# Mutating a minibinder against a CopG family regulator

The target is a CopG family transcriptional regulator from Coriobacteriia.

Target sequence: MDYPEMVSCRMTSGDLDRLTASAQRAGMARSEYLRTLIRIPASASGKGAVYVIDSRTMAKMLSELIRWGRHYNQAVRALNTIALFIRRGSPPEYGTFGQMLSEAEEKLEEVEQGRQVIEYVLADIAGSTSVSGD

Starting binder: MSKKYKKILEVIQKFFDQAKGLLNLVREAIKNKSGLTEDFAKKVPELSKENGKDVIEKILKILESD

Backbone model:
């Protein structure tokens, strides 16, 4: 997707530090992080359920979701490498093919770990005690 | 946990299950010395049509609703 428009703004050094740290935690460039934050709906004034989700909790949710998406992309990429290797009809070498499978499994474990973190964050937003069934 | 948040977790789990299922198909094909099917060759590209950003967008739409 193209991003043809440009916006500039001045901010305090403290706010810039917070933006930078948040983007780094999500593994994103600052501009990518900002573009995603804009898409979160503003908490409506006066609506109780929406009001209890503050901006800090929502930013944490967004950060963890973006991290999950990056790990998911890595897992899909690893699977595509295996599929390409098989589609080309190359006979699998023992160590190489085993390494490809191990890499794909490792990325999927990272995806599952991210899911668990997201579950805990969502439980925190809901105000309930989190009990993971993993 | 609310129905909205449970739906978000289900979306995430669906993509994990699909990817894990494909990995297991490769493991079984190697174990049984059988070839992978045309179905596998189709499923991995289909999984790639929705990257992590697309999944995040689905989840954001769920958060925006209700």
């Amino acid at each position: 997707m193209d991003y043809p428009e440009m916006v500039s703004c001045r901010m305090t050094s403290g706010d810039l530090d917070r933006l930078t740290a948040s983007a780094q935690r999500a593994g994103m460039a600052r501009s990518e992080y900002l573009r995603t934050l804009i898409r979160i709906p503003a908490s409506a004034s006066g609506k109780g359920a929406v009001y209890v989700i503050d901006s800090r909790t929502m930013a944490k949710m967004l950060s963890e979701l973006i991290r999950w998406g990056r790990h998911y992309n890595q897992a899909v990429r690893a699977l595509n490498t295996i599929a390409l290797f098989i589609r080309r009809g190359s006979p699998p070498e023992y160590g190489t093919f085993g390494q490809m499978l191990s890499e794909a499994e490792e990325k999927l474990e990272e995806v599952e770990q991210g899911r668990q973190v997201i579950e805990y964050v969502l439980a925190d937003i809901a105000g309930s005690t989190s009990v993971s069934g993993d | 946990m609310s129905k909205k948040y449970k739906k978000i977790l289900e979306v995430i789990q669906k993509f994990f299950d699909q990817a894990k299922g494909l990995l297991n198909l490769v493991r079984e094909a190697i174990k049984n010395k059988s070839g992978l099917t045309e179905d596998f060759a189709k499923k991995v590209p289909e999984l790639s049509k929705e990257n992590g950003k697309d999944v995040i967008e689905k989840i954001l739409k769920i958060l925006e609703s209700d």

Every structure and binding verdict here is a computed prediction, not a measurement.

## Arg27Phe, Ser48Gly

Q: Binder Arg27 forms a salt bridge with target Glu105, and binder Ser48 hydrogen-bonds to target Asn80. Are these mutations expected to strengthen binding?

A: No, they are predicted to weaken it greatly. No reliable complex emerges, possibly because neither replacement can supply those polar links.

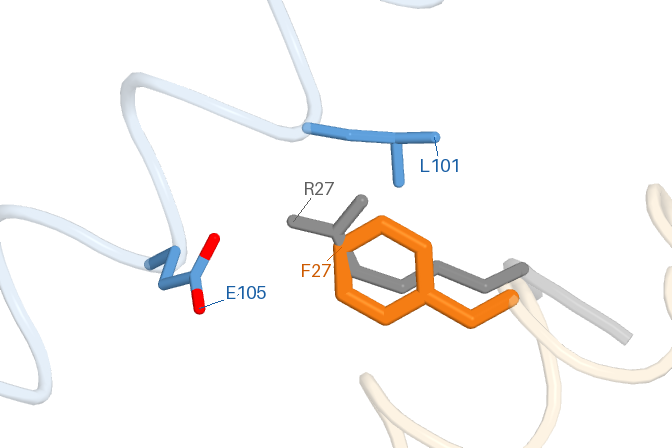
Arg27Phe near target Leu101 and Glu105, with the old side chain gray, the new one orange and target residues blue. In every panel, a dashed line is a polar contact in that particular model; a bond that most other predictions lack is treated as absent in the text.

## Ile56Met, Glu64Ile

Q: Binder Ile56 rests against target Leu65 and Ile66; binder Glu64 grazes target Arg39. Is this mutant worth pursuing?

A: Not for binding, which is predicted to stay similar. Met56 also reaches target Pro41, but binder Glu57 loses its salt bridge to target Arg39, perhaps offsetting the added packing.

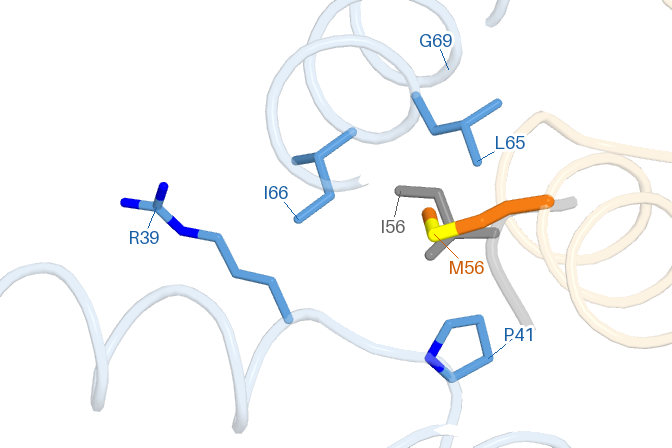
Ile56Met near target Pro41, Leu65 and Ile66.

## Ile30Met, Ala41Phe

Q: Binder Ile30 touches target Leu101; binder Ala41 makes a backbone hydrogen bond with target Arg87. What's the binding verdict?

A: Indifferent: no real change is predicted. Met30 adds target Phe97, while binder Phe41 trades the hydrogen bond for packing. Gains and losses may balance.

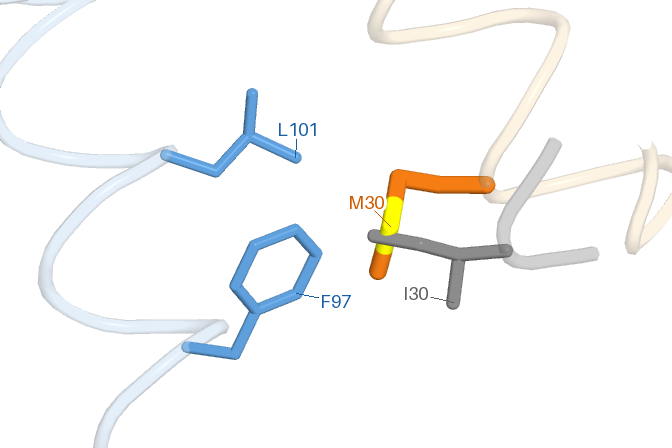
Ile30Met beside target Phe97 and Leu101.

## Leu9Met, Ile30Thr, Ala41Gly, Glu50Val

Q: Binder Leu9 contacts target Glu119 and Leu122. Binder Ile30, Ala41 and Glu50 meet target Leu101, Arg87 and, faintly, Tyr72, respectively. Is binding predicted to strengthen?

A: No, it is expected to weaken. Met9 adds target Arg115 and Ile118, but binder Thr30 and Gly41 largely disengage, suggesting that these smaller residues cost more than methionine adds.

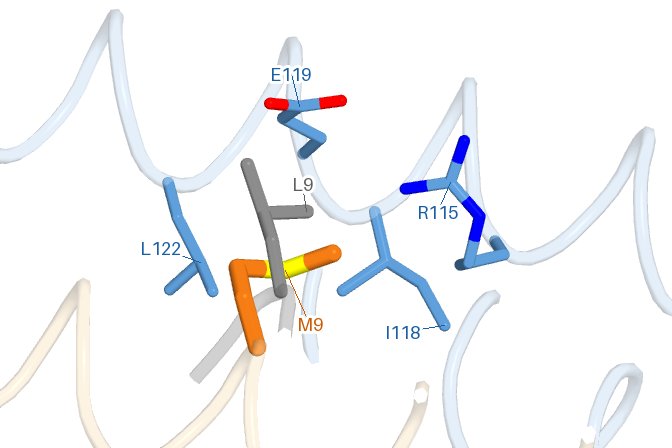
Leu9Met among target Arg115, Ile118, Glu119 and Leu122.

## Tyr5Met, Asn51Thr

Q: Binder Tyr5 covers target Leu122, Ile125 and Ala126; binder Asn51 brushes target Tyr72 and Asn73. Does this mutant merit pursuit?

A: Not for binding, which is expected to hold steady. Met5 loses target Ile125 and binder Thr51 stays peripheral, so the aromatic ring seems dispensable.

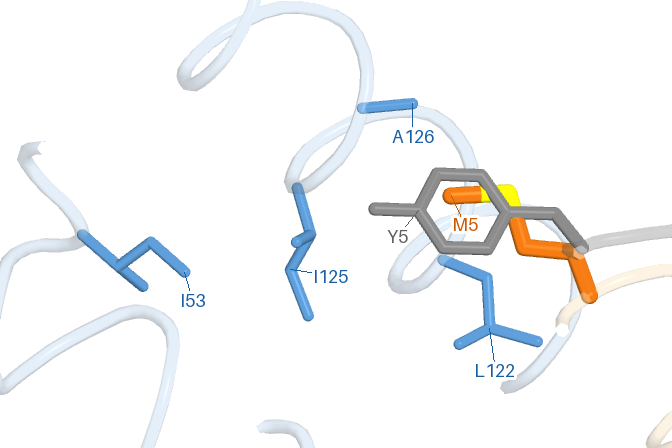
Tyr5Met near target Leu122, Ile125 and Ala126.

## Tyr5Met, Leu23Arg

Q: Binder Tyr5 covers the same patch, while binder Leu23, further along the first helix, contacts target Leu79, Ala104, Glu105 and Leu108. What's the verdict?

A: Favorable: predicted binding is far stronger, and this mutant replaces the starting design as the incumbent. The binder shifts. Its Arg23 forms a salt bridge with target Glu105 and lies against target Leu108 and Glu109. Binder Met5 moves to target Met58, and binder Ile12 gains target Met61 and Leu65. Since Tyr5Met changed little alongside Asn51Thr, arginine meeting an acidic patch is the likelier cause, though it is not tested alone.

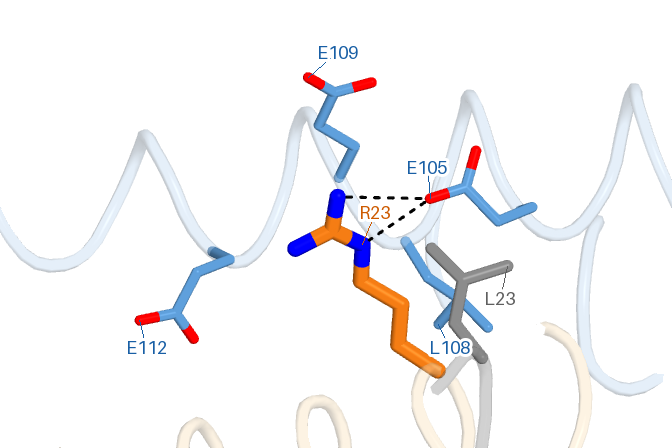
Leu23Arg near target Glu105, Leu108 and Glu109, with the old binder laid onto the new pose.

## Phe16Ile, Arg27Glu

Q: Binder Phe16 nestles among target Leu65, Trp68, Val111, Gly114, Arg115 and Ile118; binder Arg27 touches target Glu105. Are these mutations expected to strengthen binding?

A: No, they are predicted to weaken it. Ile16 contacts only target Glu112 and Arg115, and binder Glu27 sits near target Glu105. Lost packing and charge repulsion may both contribute.

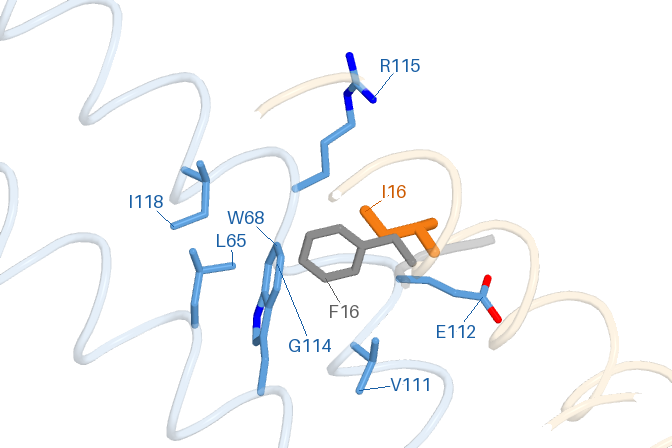
Phe16Ile near target Trp68, Val111, Glu112 and Arg115.

## Phe16Tyr, Arg23Asn, Phe40Leu, Leu47Tyr

Q: Binder Phe16 fills that pocket, and binder Arg23 pairs with target Glu105. Binder Phe40 contacts target Ile82, Ile86 and Leu101; binder Leu47 has a backbone hydrogen bond with target Tyr72. Is this mutant worth pursuing?

A: No, it is predicted to bind far worse. With no dependable placement, contacts cannot identify the culprit.

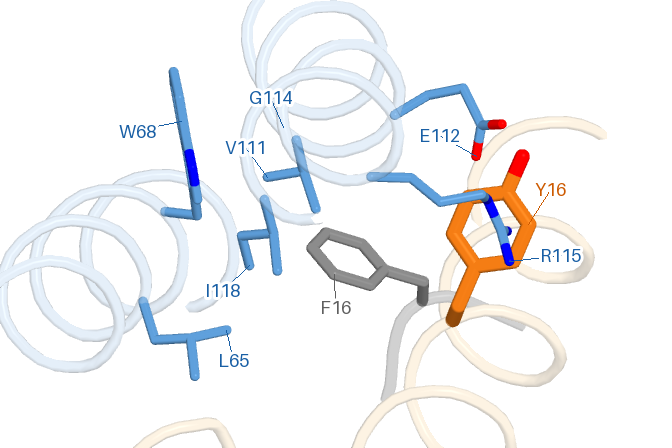
Phe16Tyr, overlaid on the earlier pose, near target Trp68, Val111 and Arg115.

## Lys33Leu, Val44Met, Glu50Leu, Leu63Lys

Q: Binder Lys33, Val44 and Glu50 meet target Tyr94, Leu79 and, faintly, Tyr72, respectively. Binder Leu63 contacts target Pro41 and Met58. What's the binding verdict?

A: Unfavorable: much weaker predicted binding, with the binder's position uncertain. Putting lysine against a nonpolar patch is one possible cause.

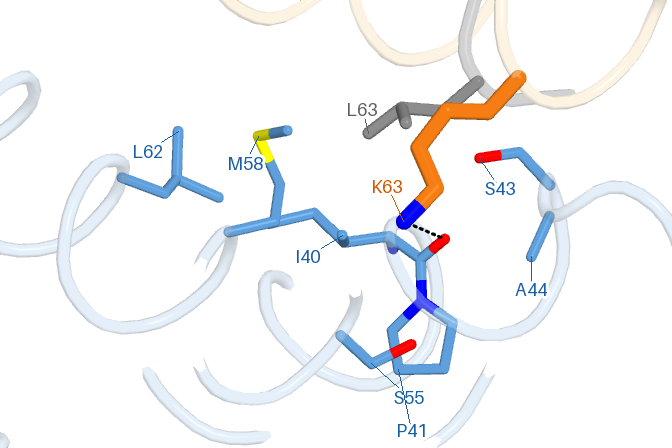
Leu63Lys near target Pro41, Met58 and Leu62.

## Arg27Gln, Ala29Gln, Glu38Asp, Ser48Leu

Q: In order, the original binder residues touch target Glu105, Leu101, Ile86 (lightly) and Val76. Is binding expected to strengthen?

A: No, it is predicted to weaken. Those contacts persist, and Gln27 hydrogen-bonds to target Glu105. However, binder Gln13 and Gln18 lose hydrogen bonds to target Arg115 and Tyr72, which may explain the decline.

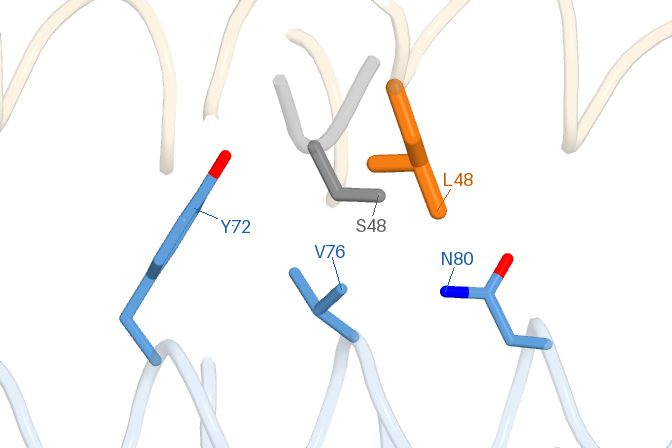
Ser48Leu near target Tyr72, Val76 and Asn80.

## Val26Thr, Ile30Lys, Leu47Tyr, Ile59Val

Q: Binder Val26 and Ile30 share target Leu101 and Glu105, with the valine also reaching target Leu79. Binder Leu47 and Ile59 meet target Tyr72 and Leu62, respectively. Is this mutant worth pursuing?

A: Yes, it is predicted to bind better and becomes the incumbent. Lys30 hydrogen-bonds to target Ser102 and forms a salt bridge with target Glu105, as binder Arg23 loses its own bridge there. Binder Thr26 and Tyr47 preserve their contacts, Val59 loosens, and Ser48 bonds to target Asn80 again. The new polar links plausibly help, though no mutation is isolated.

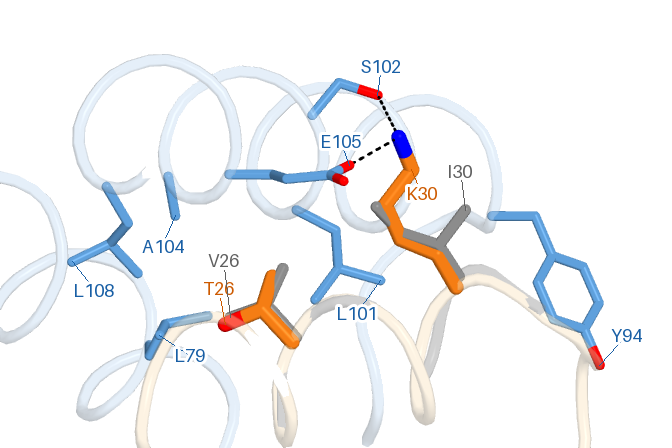
Val26Thr and Ile30Lys near target Leu79, Leu101, Ser102 and Glu105.

## Ile12Lys, Gln18Asn, Ala19Gly, Leu60Tyr

Q: Binder Ile12 contacts target Met61, Leu65 and Ile118. Binder Gln18 and Ala19 meet target Tyr72; binder Leu60 touches target Arg39 and Leu62. What's the verdict?

A: Unfavorable: far weaker binding is predicted, without a trustworthy complex. Burying lysine's charge or loosening the helix with glycine could be responsible.

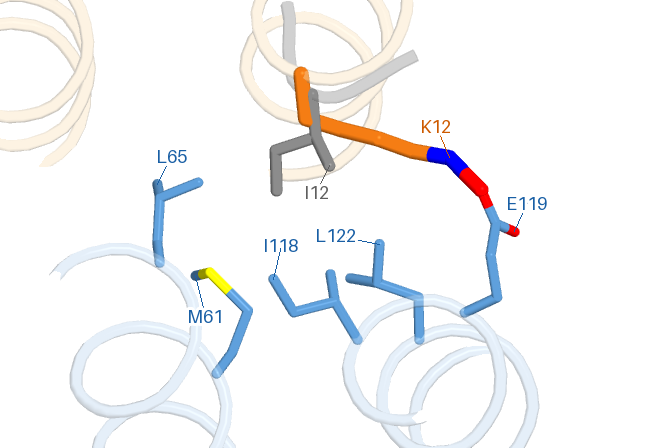
Ile12Lys among target Met61, Leu65 and Ile118.

## Met5Tyr, Leu36Ile

Q: Binder Met5 touches target Met58 and Ile125; binder Leu36, in a loop, contacts target Ile86, Phe97 and Leu101. Is this mutant expected to bind more tightly?

A: No, the mutations are predicted to be neutral. Tyr5 adds target Ile53 and binder Ile36 adds target Ile82, but packing lost elsewhere may cancel these gains.

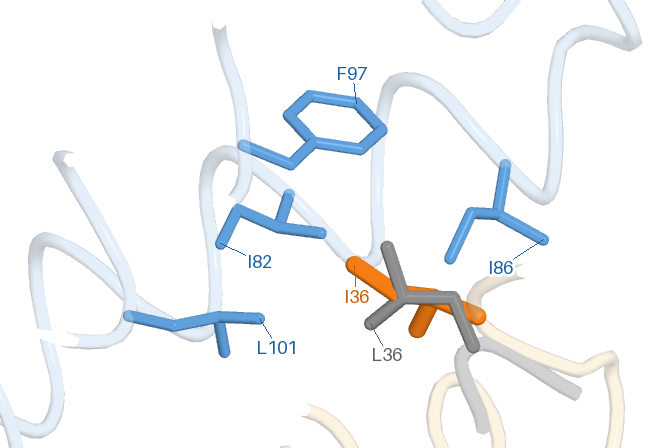
Leu36Ile among target Ile82, Ile86, Phe97 and Leu101.

## Arg27Lys, Ala41Asp

Q: Binder Arg27 has a salt bridge with target Glu105; binder Ala41 meets target Ala83, Ile86 and Arg87. Does this mutant merit pursuit?

A: No, it is expected to bind worse. Lys27 keeps contact but loses the bridge, while Asp41 puts a charge beside nonpolar target Ala83 and Ile86. Either could hurt.

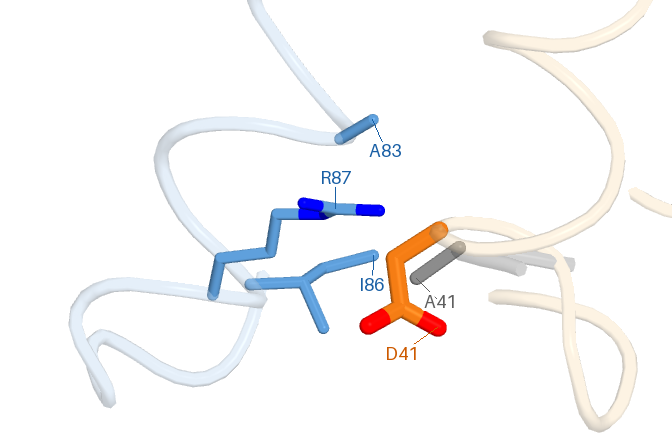
Ala41Asp beside target Ala83, Ile86 and Arg87.

## Ile12Gln, Asp17Ala, Arg23Met, Lys53His

Q: Binder Ile12 occupies its nonpolar patch, while Asp17 and Arg23 form salt bridges with target Arg115 and Glu109, respectively. Binder Lys53 grazes target Asn73. What's the binding verdict?

A: Unfavorable: predicted binding falls sharply. Gln12 scarcely engages, and Ala17 and His53 lack stable contacts, though Met23 still packs. Losing the isoleucine's packing and the aspartate's charge pair plausibly matters.

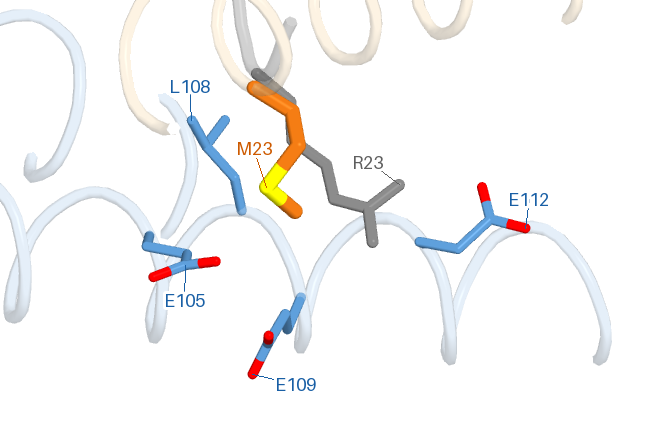
Arg23Met near target Glu105, Leu108 and Glu109.

## Phe16Leu, Arg23Met, Val44Thr, Ser48Gln

Q: Binder Phe16 fills the pocket by target Trp68, and binder Arg23 pairs with target Glu109. Binder Val44 touches target Leu79, Asn80 and Ala83; binder Ser48 bonds to target Asn80. Are these mutations predicted to strengthen binding?

A: No, it is expected to stay similar. Leu16 retains target Val111, Arg115 and Ile118. Binder Met23 and Thr44 still pack, and Gln48 preserves the hydrogen bond. Binder Arg27 now pairs with target Glu109, perhaps compensating for the missing arginine.

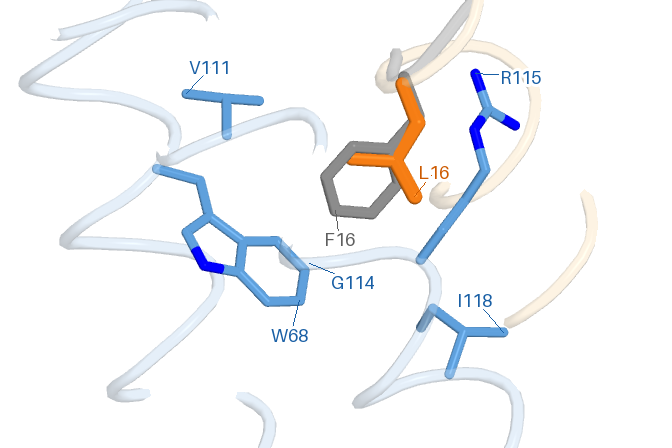
Phe16Leu near target Trp68, Val111, Arg115 and Ile118.

## Met1Phe, Ala41Leu, Pro45Asn, Ile56Phe

Q: Binder Met1 has no lasting contact, Ala41 has a backbone hydrogen bond with target Arg87, and binder Pro45 skims target Asn80 and Arg87. Binder Ile56 contacts target Leu65 and Ile66. Is this mutant worth pursuing?

A: No, it is predicted to bind far worse. Phe1 and Phe56 add packing, Leu41 loses the hydrogen bond, and Asn45 disengages. These changes do not clearly explain so large a drop.

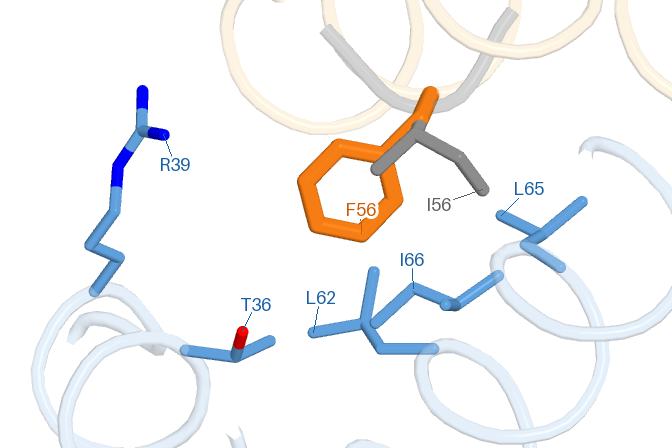
Ile56Phe near target Thr36, Leu62, Leu65 and Ile66.

## What this target wants

The best design carries Tyr5Met, Leu23Arg, Val26Thr, Ile30Lys, Leu47Tyr and Ile59Val, and its predicted binding far exceeds the starting design's.

Final binder: MSKKMKKILEVIQKFFDQAKGLRNLTREAKKNKSGLTEDFAKKVPEYSKENGKDVIEKVLKILESD

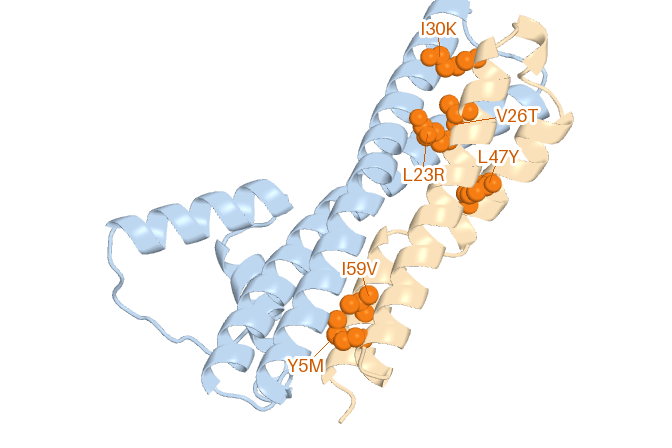
The final complex, with the target pale blue, the binder pale orange and mutated side chains as orange spheres.

The predictions favor a nonpolar face on the binder's first helix: Ile12, Phe15, Phe16 and Leu22 cover a surface including target Leu65, Trp68, Tyr72, Val111 and Ile118. Binder Leu36, Phe40, Ile56 and Leu63 extend the packing.

They also favor complementary charges. Binder Arg23, Arg27 and Lys30 face target Glu105 and Glu109, while binder Asp17 pairs with target Arg115. A hydrogen-bonding serine or glutamine at binder position 48 suits target Asn80.

Binder positions 5 and 36 appear to tolerate other hydrophobic residues. The predictions discourage polar residues at 12, lysine at 63 and replacing Arg27, and extra packing alone promises little. Because every mutant combines mutations, these position-by-position preferences remain inferences.